# A minibinder against a Rieske protein

The starting design is a 90-residue minibinder that rests two helices and their connecting loop against the Rieske (2Fe-2S) protein of a Planctomycetota bacterium.

Target: MSDIPAAPTSATPPTPPVEWHPVGNAVDWKDDSGKRIQVGARRIGIYKHAGGWYALKDVCPHAGVPLAQGPVFEGSVMCVGHGWRFSLTSGEWVGGSPGYKVATYPVRLREDGVLEVQV

Starting binder: SKLLKFPKALKMIVAYQLDNPDDPPDKDSAESLRNANKEMMKKFPKKAQKELSKKFEKFLKALLNDLKKAEKEYKKFEKLYKKYVKELEQ

This is the structural model for those sequences.
């Protein structure tokens, strides 16, 4: 006899976890570069830099160009439109006022060499 | 050299601005570019920092006011920057 589900507890249920999505083979990224990747309706830049992997929402607020097309250096990606730089780790506008931030996402590298992003 | 990524980035911005005259840089662009230059200057000896910063400011003023002049000032900055990168790597 299966149990009927219990009534909800007094606590608000946690937000369902986002899922890991494969985004390509890590060998396809050059050092200090990014690629725009589509995950569902989302455009995400995936970056290789200084031995690490990073993911930022792929939007440049000034120029309408993909952020992932920009040069990657010193822990940041620079938009080629107007030279805004965003930290790869935090998404924060480097040296910016009023502290604009681009969303970041976890990235992992599988043992088989496939990169995944959690969105 | 990874140090050469910075002047390459500046070249890309000049190219964008030449192709997009209706989308000029503003004070936030200047703030961001100064911060990037300041961060890169920390990698050079103090004498080089002073000389490079002078040329960078001429480039930045031109970028905001006169794109044809900006390309000329970029080339002067790039030349000096590459000279100091070569000296660092010897």
């Amino acid at each position: 006899m299966s149990d009927i589900p219990a009534a909800p507890t007094s606590a608000t249920p946690p937000t369902p976890p986002v899922e890991w999505h494969p985004v390509g083979n890590a060998v396809d990224w050059k050092d200090d570069s990014g690629k725009r990747i589509q995950v569902g309706a989302r455009r995400i830049g995936i970056y290789k830099h200084a031995g690490g992997w990073y993911a930022l929402k792929d939007v440049c607020p000034h120029a309408g160009v993909p952020l992932a097309q920009g040069p990657v250096f010193e822990g940041s990606v620079m938009c080629v439109g107007h030279g805004w730089r965003f930290s790869l780790t935090s998404g924060e506008w480097v040296g910016g006022s009023p502290g604009y931030k681009v969303a970041t996402y976890p990235v992992r590298l599988r043992e088989d060499g496939v990169l995944e992003v959690q969105v | 050299s990874k140090l050469l990524k910075f002047p390459k980035a500046l070249k890309m911005i000049v190219a964008y601005q030449l192709d997009n005259p209706d989308d000029p840089p503003d004070k936030d662009s200047a703030e961001s570019l100064r911060n990037a230059n300041k961060e890169m200057m920390k990698k050079f000896p103090k004498k080089a920092q002073k000389e490079l910063s002078k040329k960078f400011e001429k480039f930045l003023k031109a970028l905001l006011n006169d794109l044809k002049k900006a390309e000329k000032e970029y080339k002067k900055f790039e030349k000096l920057y590459k000279k100091y990168v070569k000296e660092l790597e010897q």

On binder helix 1, F6, A9, M12, I13 and Y16 cover a largely nonpolar patch formed by target P71, F73, V80 and G81. The connecting loop hydrogen-bonds to target H82. Helix 2 runs from target W84 and W93, past G95, to the charged residues E74 and R85.

None of these binders has been made or assayed; all structures and binding effects are predictions. Each step modifies the template, meaning the best design so far.

## Step 1: Q17F

With Q17F on the binder, predicted affinity falls far below the template's. Binder Q17 hydrogen-bonds to the backbone of target G81, which a phenylalanine side chain cannot do. That loss may explain the result, but the variant cannot be placed reliably on the target.

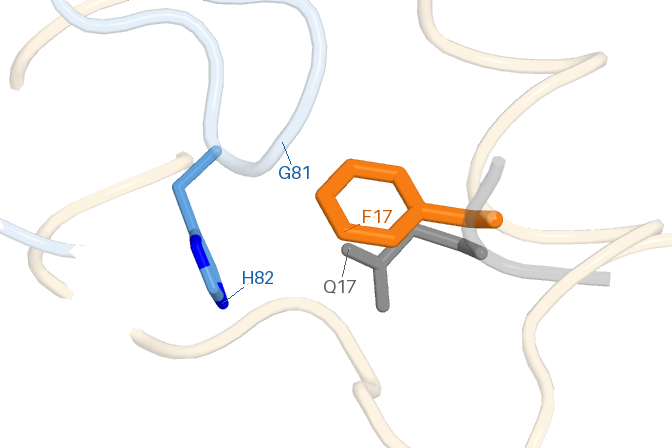
Q17F beside target G81 and H82, with the old side chain gray, the new one orange and target residues blue. The close-ups each come from a single predicted structure, whose polar contacts are dashed; the text follows the consensus of the predictions, so the two can differ.

## Step 2: P25L

The P25L change seems to do little to predicted binding. In the binder loop, leucine lies against target H82, which proline only grazes. However, binder S29 and S32 lose hydrogen bonds to the target backbone, and A36 leaves target R85, while S32 gains a bond to target W93. Gains and losses may cancel, and P25 stays.

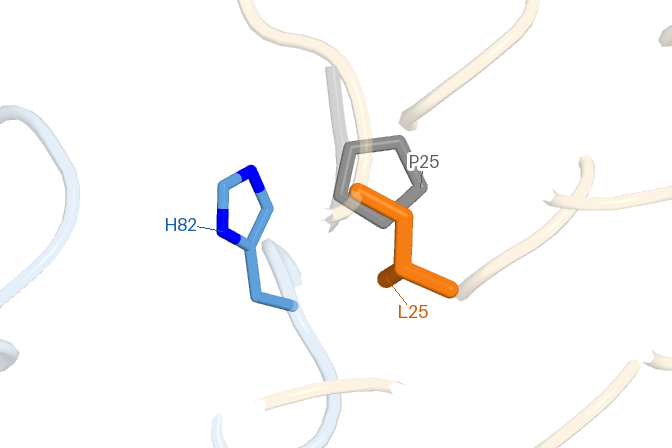
P25L next to target H82.

## Step 3: D28I

The D28I variant shows essentially unchanged binding in the model. Aspartate and isoleucine both rest against target W84 and W93 from helix 2. A more hydrophobic side chain finds no new partner here, and the template keeps D28.

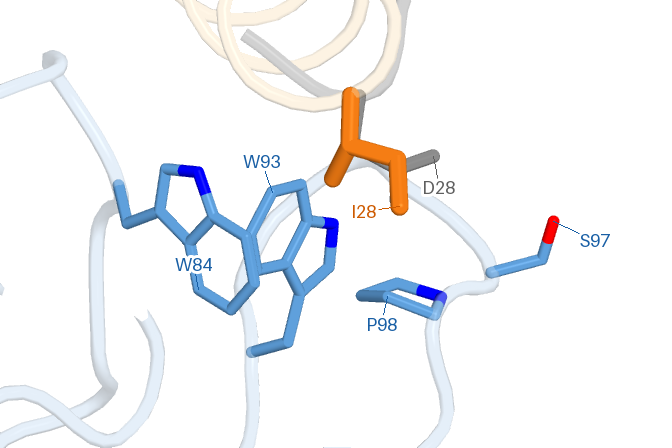
D28I with target W84, W93, S97 and P98.

## Step 4: K2L and E39H

If K2L and E39H are made together, the binder is expected to bind worse. In the template, binder K2 forms a salt bridge with target D32, and binder E39 with target R85. Neither new side chain supplies the matching charge. The variant has no dependable modelled position, and neither replacement can be blamed alone. Both are dropped.

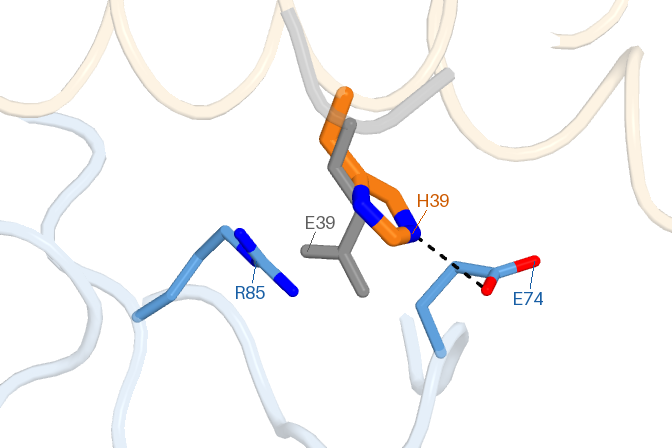
E39H near target E74 and R85.

## Step 5: D23F

Placing D23F on the binder raises predicted affinity above the template's. This loop residue keeps its backbone hydrogen bond to target H82 but gives up its side-chain bond, and binder P24 loses its bond to H82 as well. Meanwhile, binder Q17 gains a hydrogen bond to H82, K5 gains one to the backbone of target D32, and E31 meets target W93. The benefit may therefore be indirect. D23F enters the template.

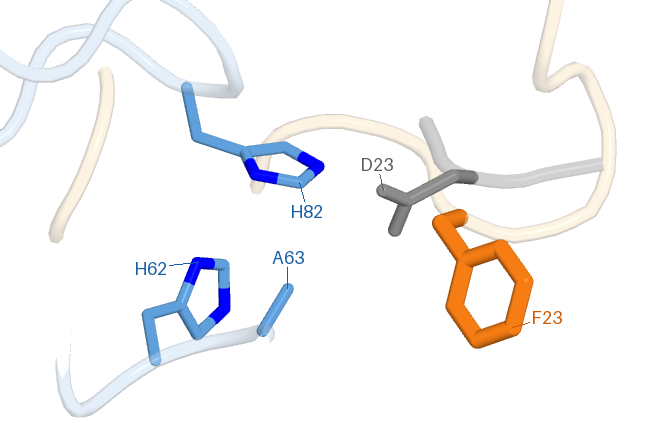
D23F with target H62, A63 and H82.

## Step 6: S32Y

The S32Y change seems to hurt predicted binding. Binder S32 sits against target W84 and W93 and hydrogen-bonds to the backbone of G83 and R85. Tyrosine bonds to the target backbone at R85 and V94, but binder K2, K5 and Q17 each lose a polar contact. The large ring may shift the whole binder, so that local gains cost distant bonds. S32 stays.

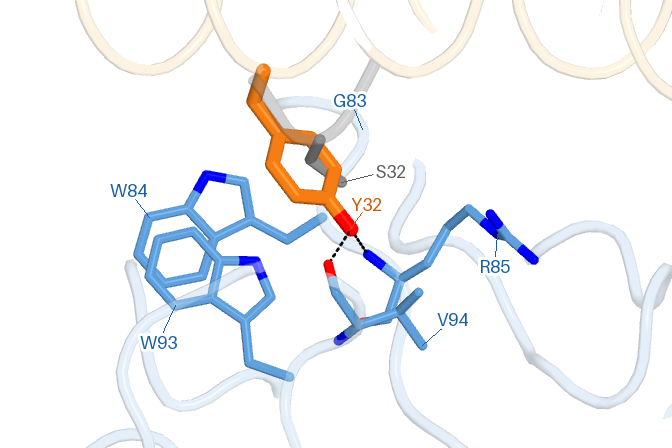
S32Y among target G83, W84, R85, W93 and V94.

## Step 7: N35M

The N35M variant shows improved computed binding. On helix 2, asparagine hardly reaches target V94 and G95, whereas methionine settles against G95. Glycine leaves its backbone exposed, and a flexible nonpolar chain may cover it well. Although binder E31 loses contact with target W93 and S32 loses its bond to target R85, N35M is carried forward.

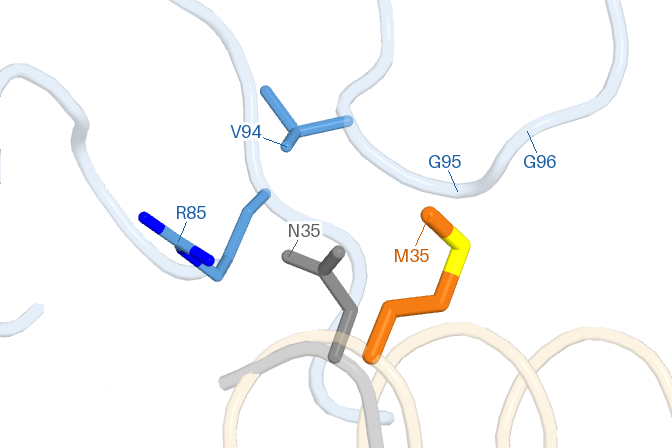
N35M with target R85, V94, G95 and G96.

## Step 8: I13Y

If I13Y is made, the binder is predicted to bind far worse. Binder I13 fits against target V80 and G83. Tyrosine also reaches target H82, but binder Q17 and F23 lose their hydrogen bonds to that histidine, and P25 loses its packing there. The ring probably intrudes on an already occupied site. I13 is retained.

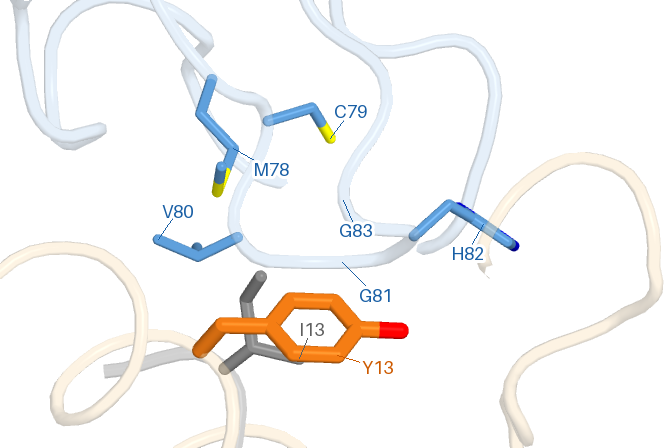
I13Y facing the target segment from M78 to G83.

## Step 9: D28V

With D28V on the binder, computed affinity drops relative to the template. Valine touches target W84 and W93 just as aspartate does, so the contacts do not explain the decline. Isoleucine is neutral on an earlier template, which argues against simply blaming the lost charge. D28 remains.

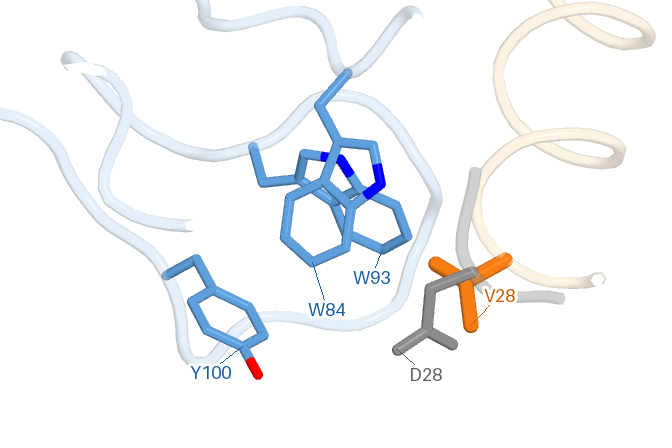
D28V with target W84, W93 and Y100.

## Step 10: A9G and M35Q

The paired A9G and M35Q changes seem to help predicted binding greatly. Both positions actually loosen their contacts: binder G9 only brushes target P71 and M78, where alanine rests on P71, and Q35 scarcely reaches target G95. Elsewhere, binder F6 gains packing with target M78 and K43 with target E74, while K5 loses packing with target D32.

Removing a methyl group may let helix 1 settle differently, but the effects of the two replacements cannot be separated. Both join the template.

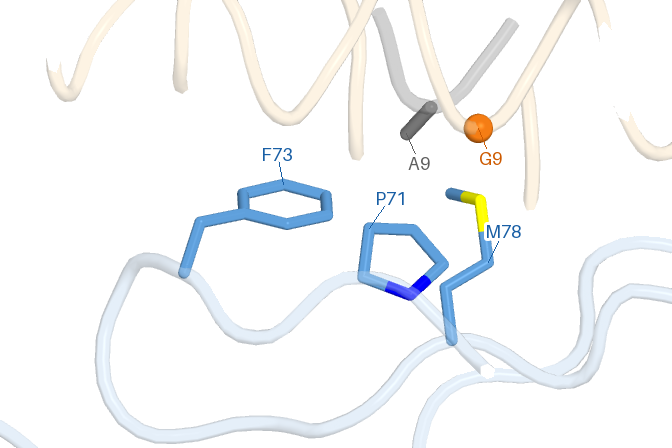
A9G beside target P71, F73 and M78.

## Step 11: L33S

The L33S variant shows sharply reduced binding in the model. From helix 2, leucine covers target M78 and G83, while serine only skims H82 and G83. A small polar group probably leaves this nonpolar spot underfilled, and a new hydrogen bond from binder S32 to target W93 does not compensate. L33 stays.

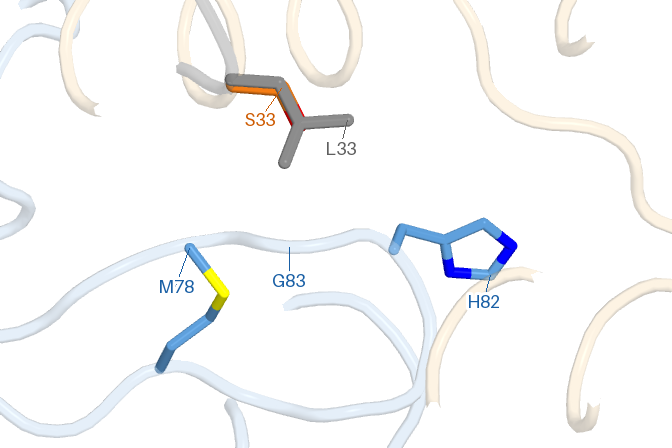
L33S with target M78, H82 and G83.

## Step 12: E39Y

If E39Y is made, the binder is expected to bind much worse. Binder E39 lies close to the like-charged target E74 but forms a salt bridge with R85. Tyrosine lies against target F73 and E74 without that bridge, and binder K43 loses its packing with E74. The attraction to R85 appears to outweigh the nearby repulsion, and E39 is kept.

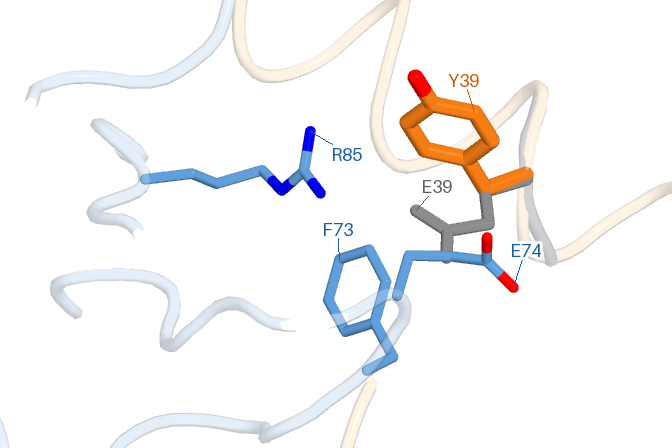
E39Y with target F73, E74 and R85, the old binder overlaid on the new pose.

## Step 13: F23D

With F23D on the binder, predicted affinity is far lower than the template's. Restoring aspartate keeps the backbone hydrogen bond to target H82 and adds a side-chain bond, so the contacts leave the loss unexplained. The result does agree with step 5, and shows that an extra hydrogen bond need not improve a design. F23 remains.

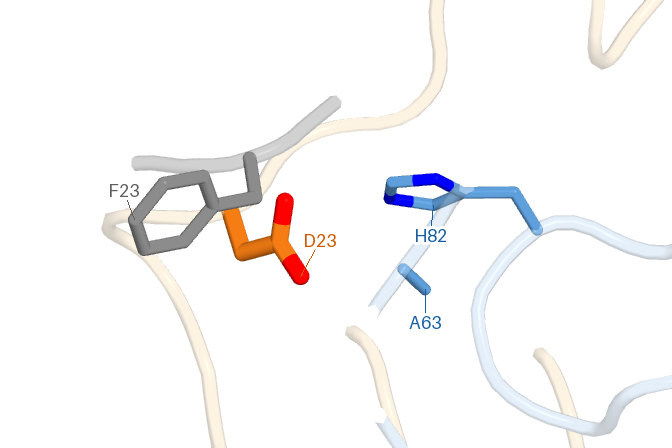
F23D beside target A63 and H82.

## Step 14: D28P

The D28P change seems to hurt predicted binding severely. Binder D28 touches target W93 in the template, but no trustworthy arrangement emerges for the variant. Proline restricts the backbone and lacks an amide hydrogen, so it may distort this early part of helix 2. It is not adopted.

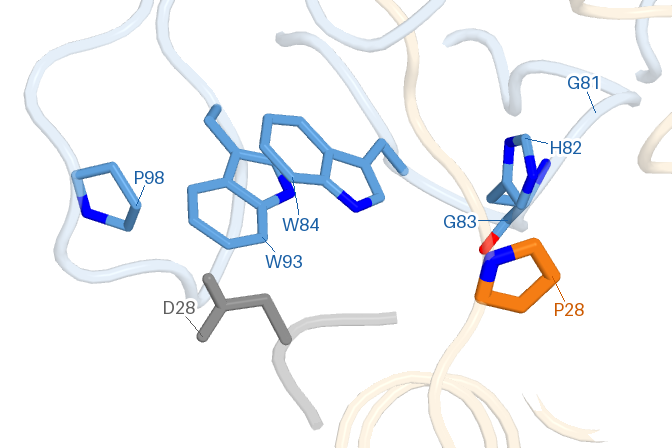
D28P overlaid on the earlier design's pose, near target H82, W84 and W93.

## Step 15: E31L

The E31L variant shows about the same computed binding as the template. Binder E31 makes only glancing contact with target G95, while leucine leans on W93. Binder D28 also gains contact with target W84, and S32 a bond to the backbone of target R85. These additions bring no clear benefit, and E31 stays.

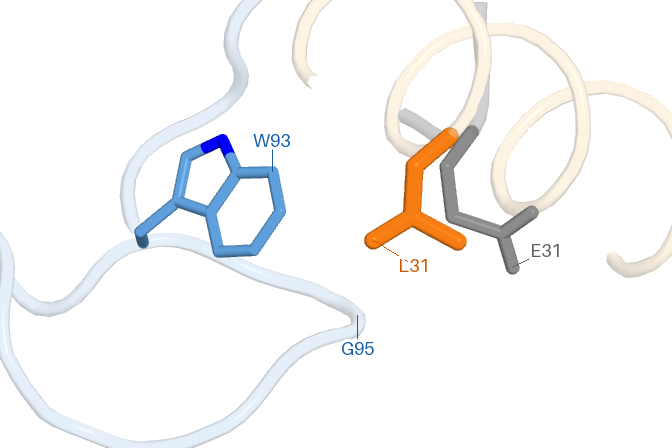
E31L with target W93 and G95.

## Step 16: Q35Y

If Q35Y is made, the binder is predicted to bind better. Where glutamine just grazes target G95, tyrosine covers both V94 and G95, and binder D28 regains contact with target W84. A flat ring plausibly suits the exposed backbone of this glycine-rich loop. Q35Y enters the template.

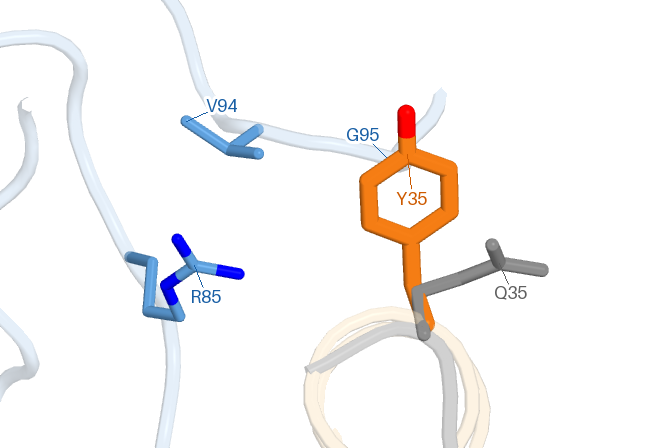
Q35Y with target R85, V94 and G95.

## Step 17: D26P

Placing D26P on the binder lowers predicted affinity steeply. In the loop, aspartate lightly touches target H62, while proline presses against H82. Binder Q17 and F23 lose their hydrogen bonds to H82, and S29 loses its bond to target W84. New bonds from binder P24 to H82 and from E31 to target S97 do not make up the difference. Proline probably reshapes the loop, and D26 is kept.

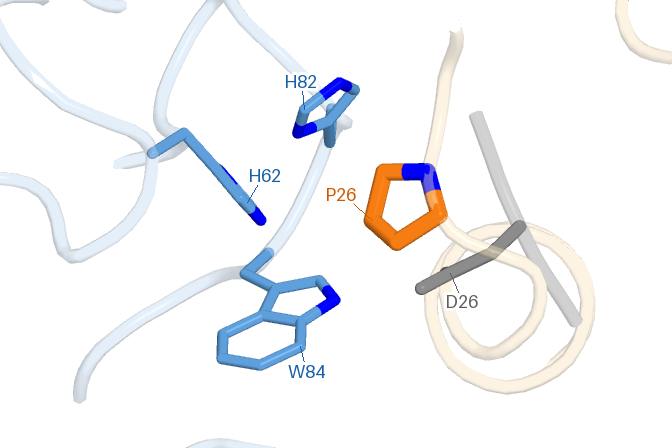
D26P with target H62, H82 and W84.

## The final design

The best design is the template from step 16, which carries A9G, D23F and N35Y relative to the start. It is predicted to bind far better than the starting design, and its interface is modelled with confidence.

Final binder: SKLLKFPKGLKMIVAYQLDNPDFPPDKDSAESLRYANKEMMKKFPKKAQKELSKKFEKFLKALLNDLKKAEKEYKKFEKLYKKYVKELEQ

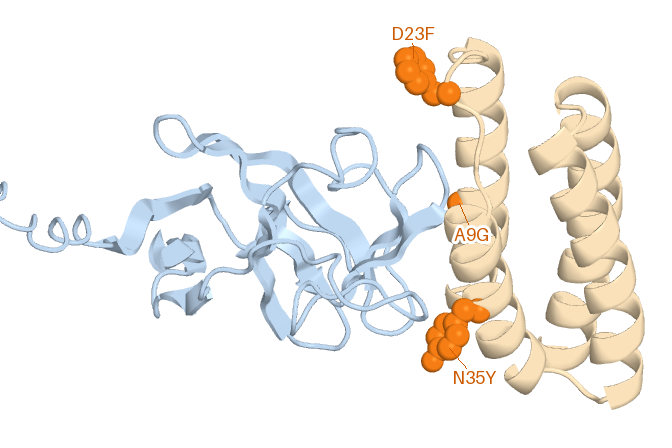
The final complex, with the target pale blue, the binder pale orange and the side chains that differ from the start as orange spheres.

## What this target wants

The predictions favor a binder that surrounds target H82, with hydrogen bonds from binder Q17 and the F23 backbone and packing from F23, P25 and S29. Phenylalanine outperforms aspartate at position 23 in both directions of the swap. Nearby, aliphatic side chains at binder I13 and L33 suit the surface around target V80 and G83.

Along helix 2, the predictions favor a small hydrogen-bonding serine at binder position 32, tyrosine at 35 to cover target V94 and G95, and glutamate at 39 to pair with target R85. On helix 1, glycine at 9 belongs to the best design, though its own contribution is never isolated.

The replacements to avoid, as modelled, are aromatic rings at binder positions 13, 17, 32 and 39, a small polar residue at 33, and proline at 26 or 28. Added hydrophobic bulk at 25, 28 or 31 brings no predicted gain. A new contact is best judged together with what happens to the rest of the interface, especially around target H82.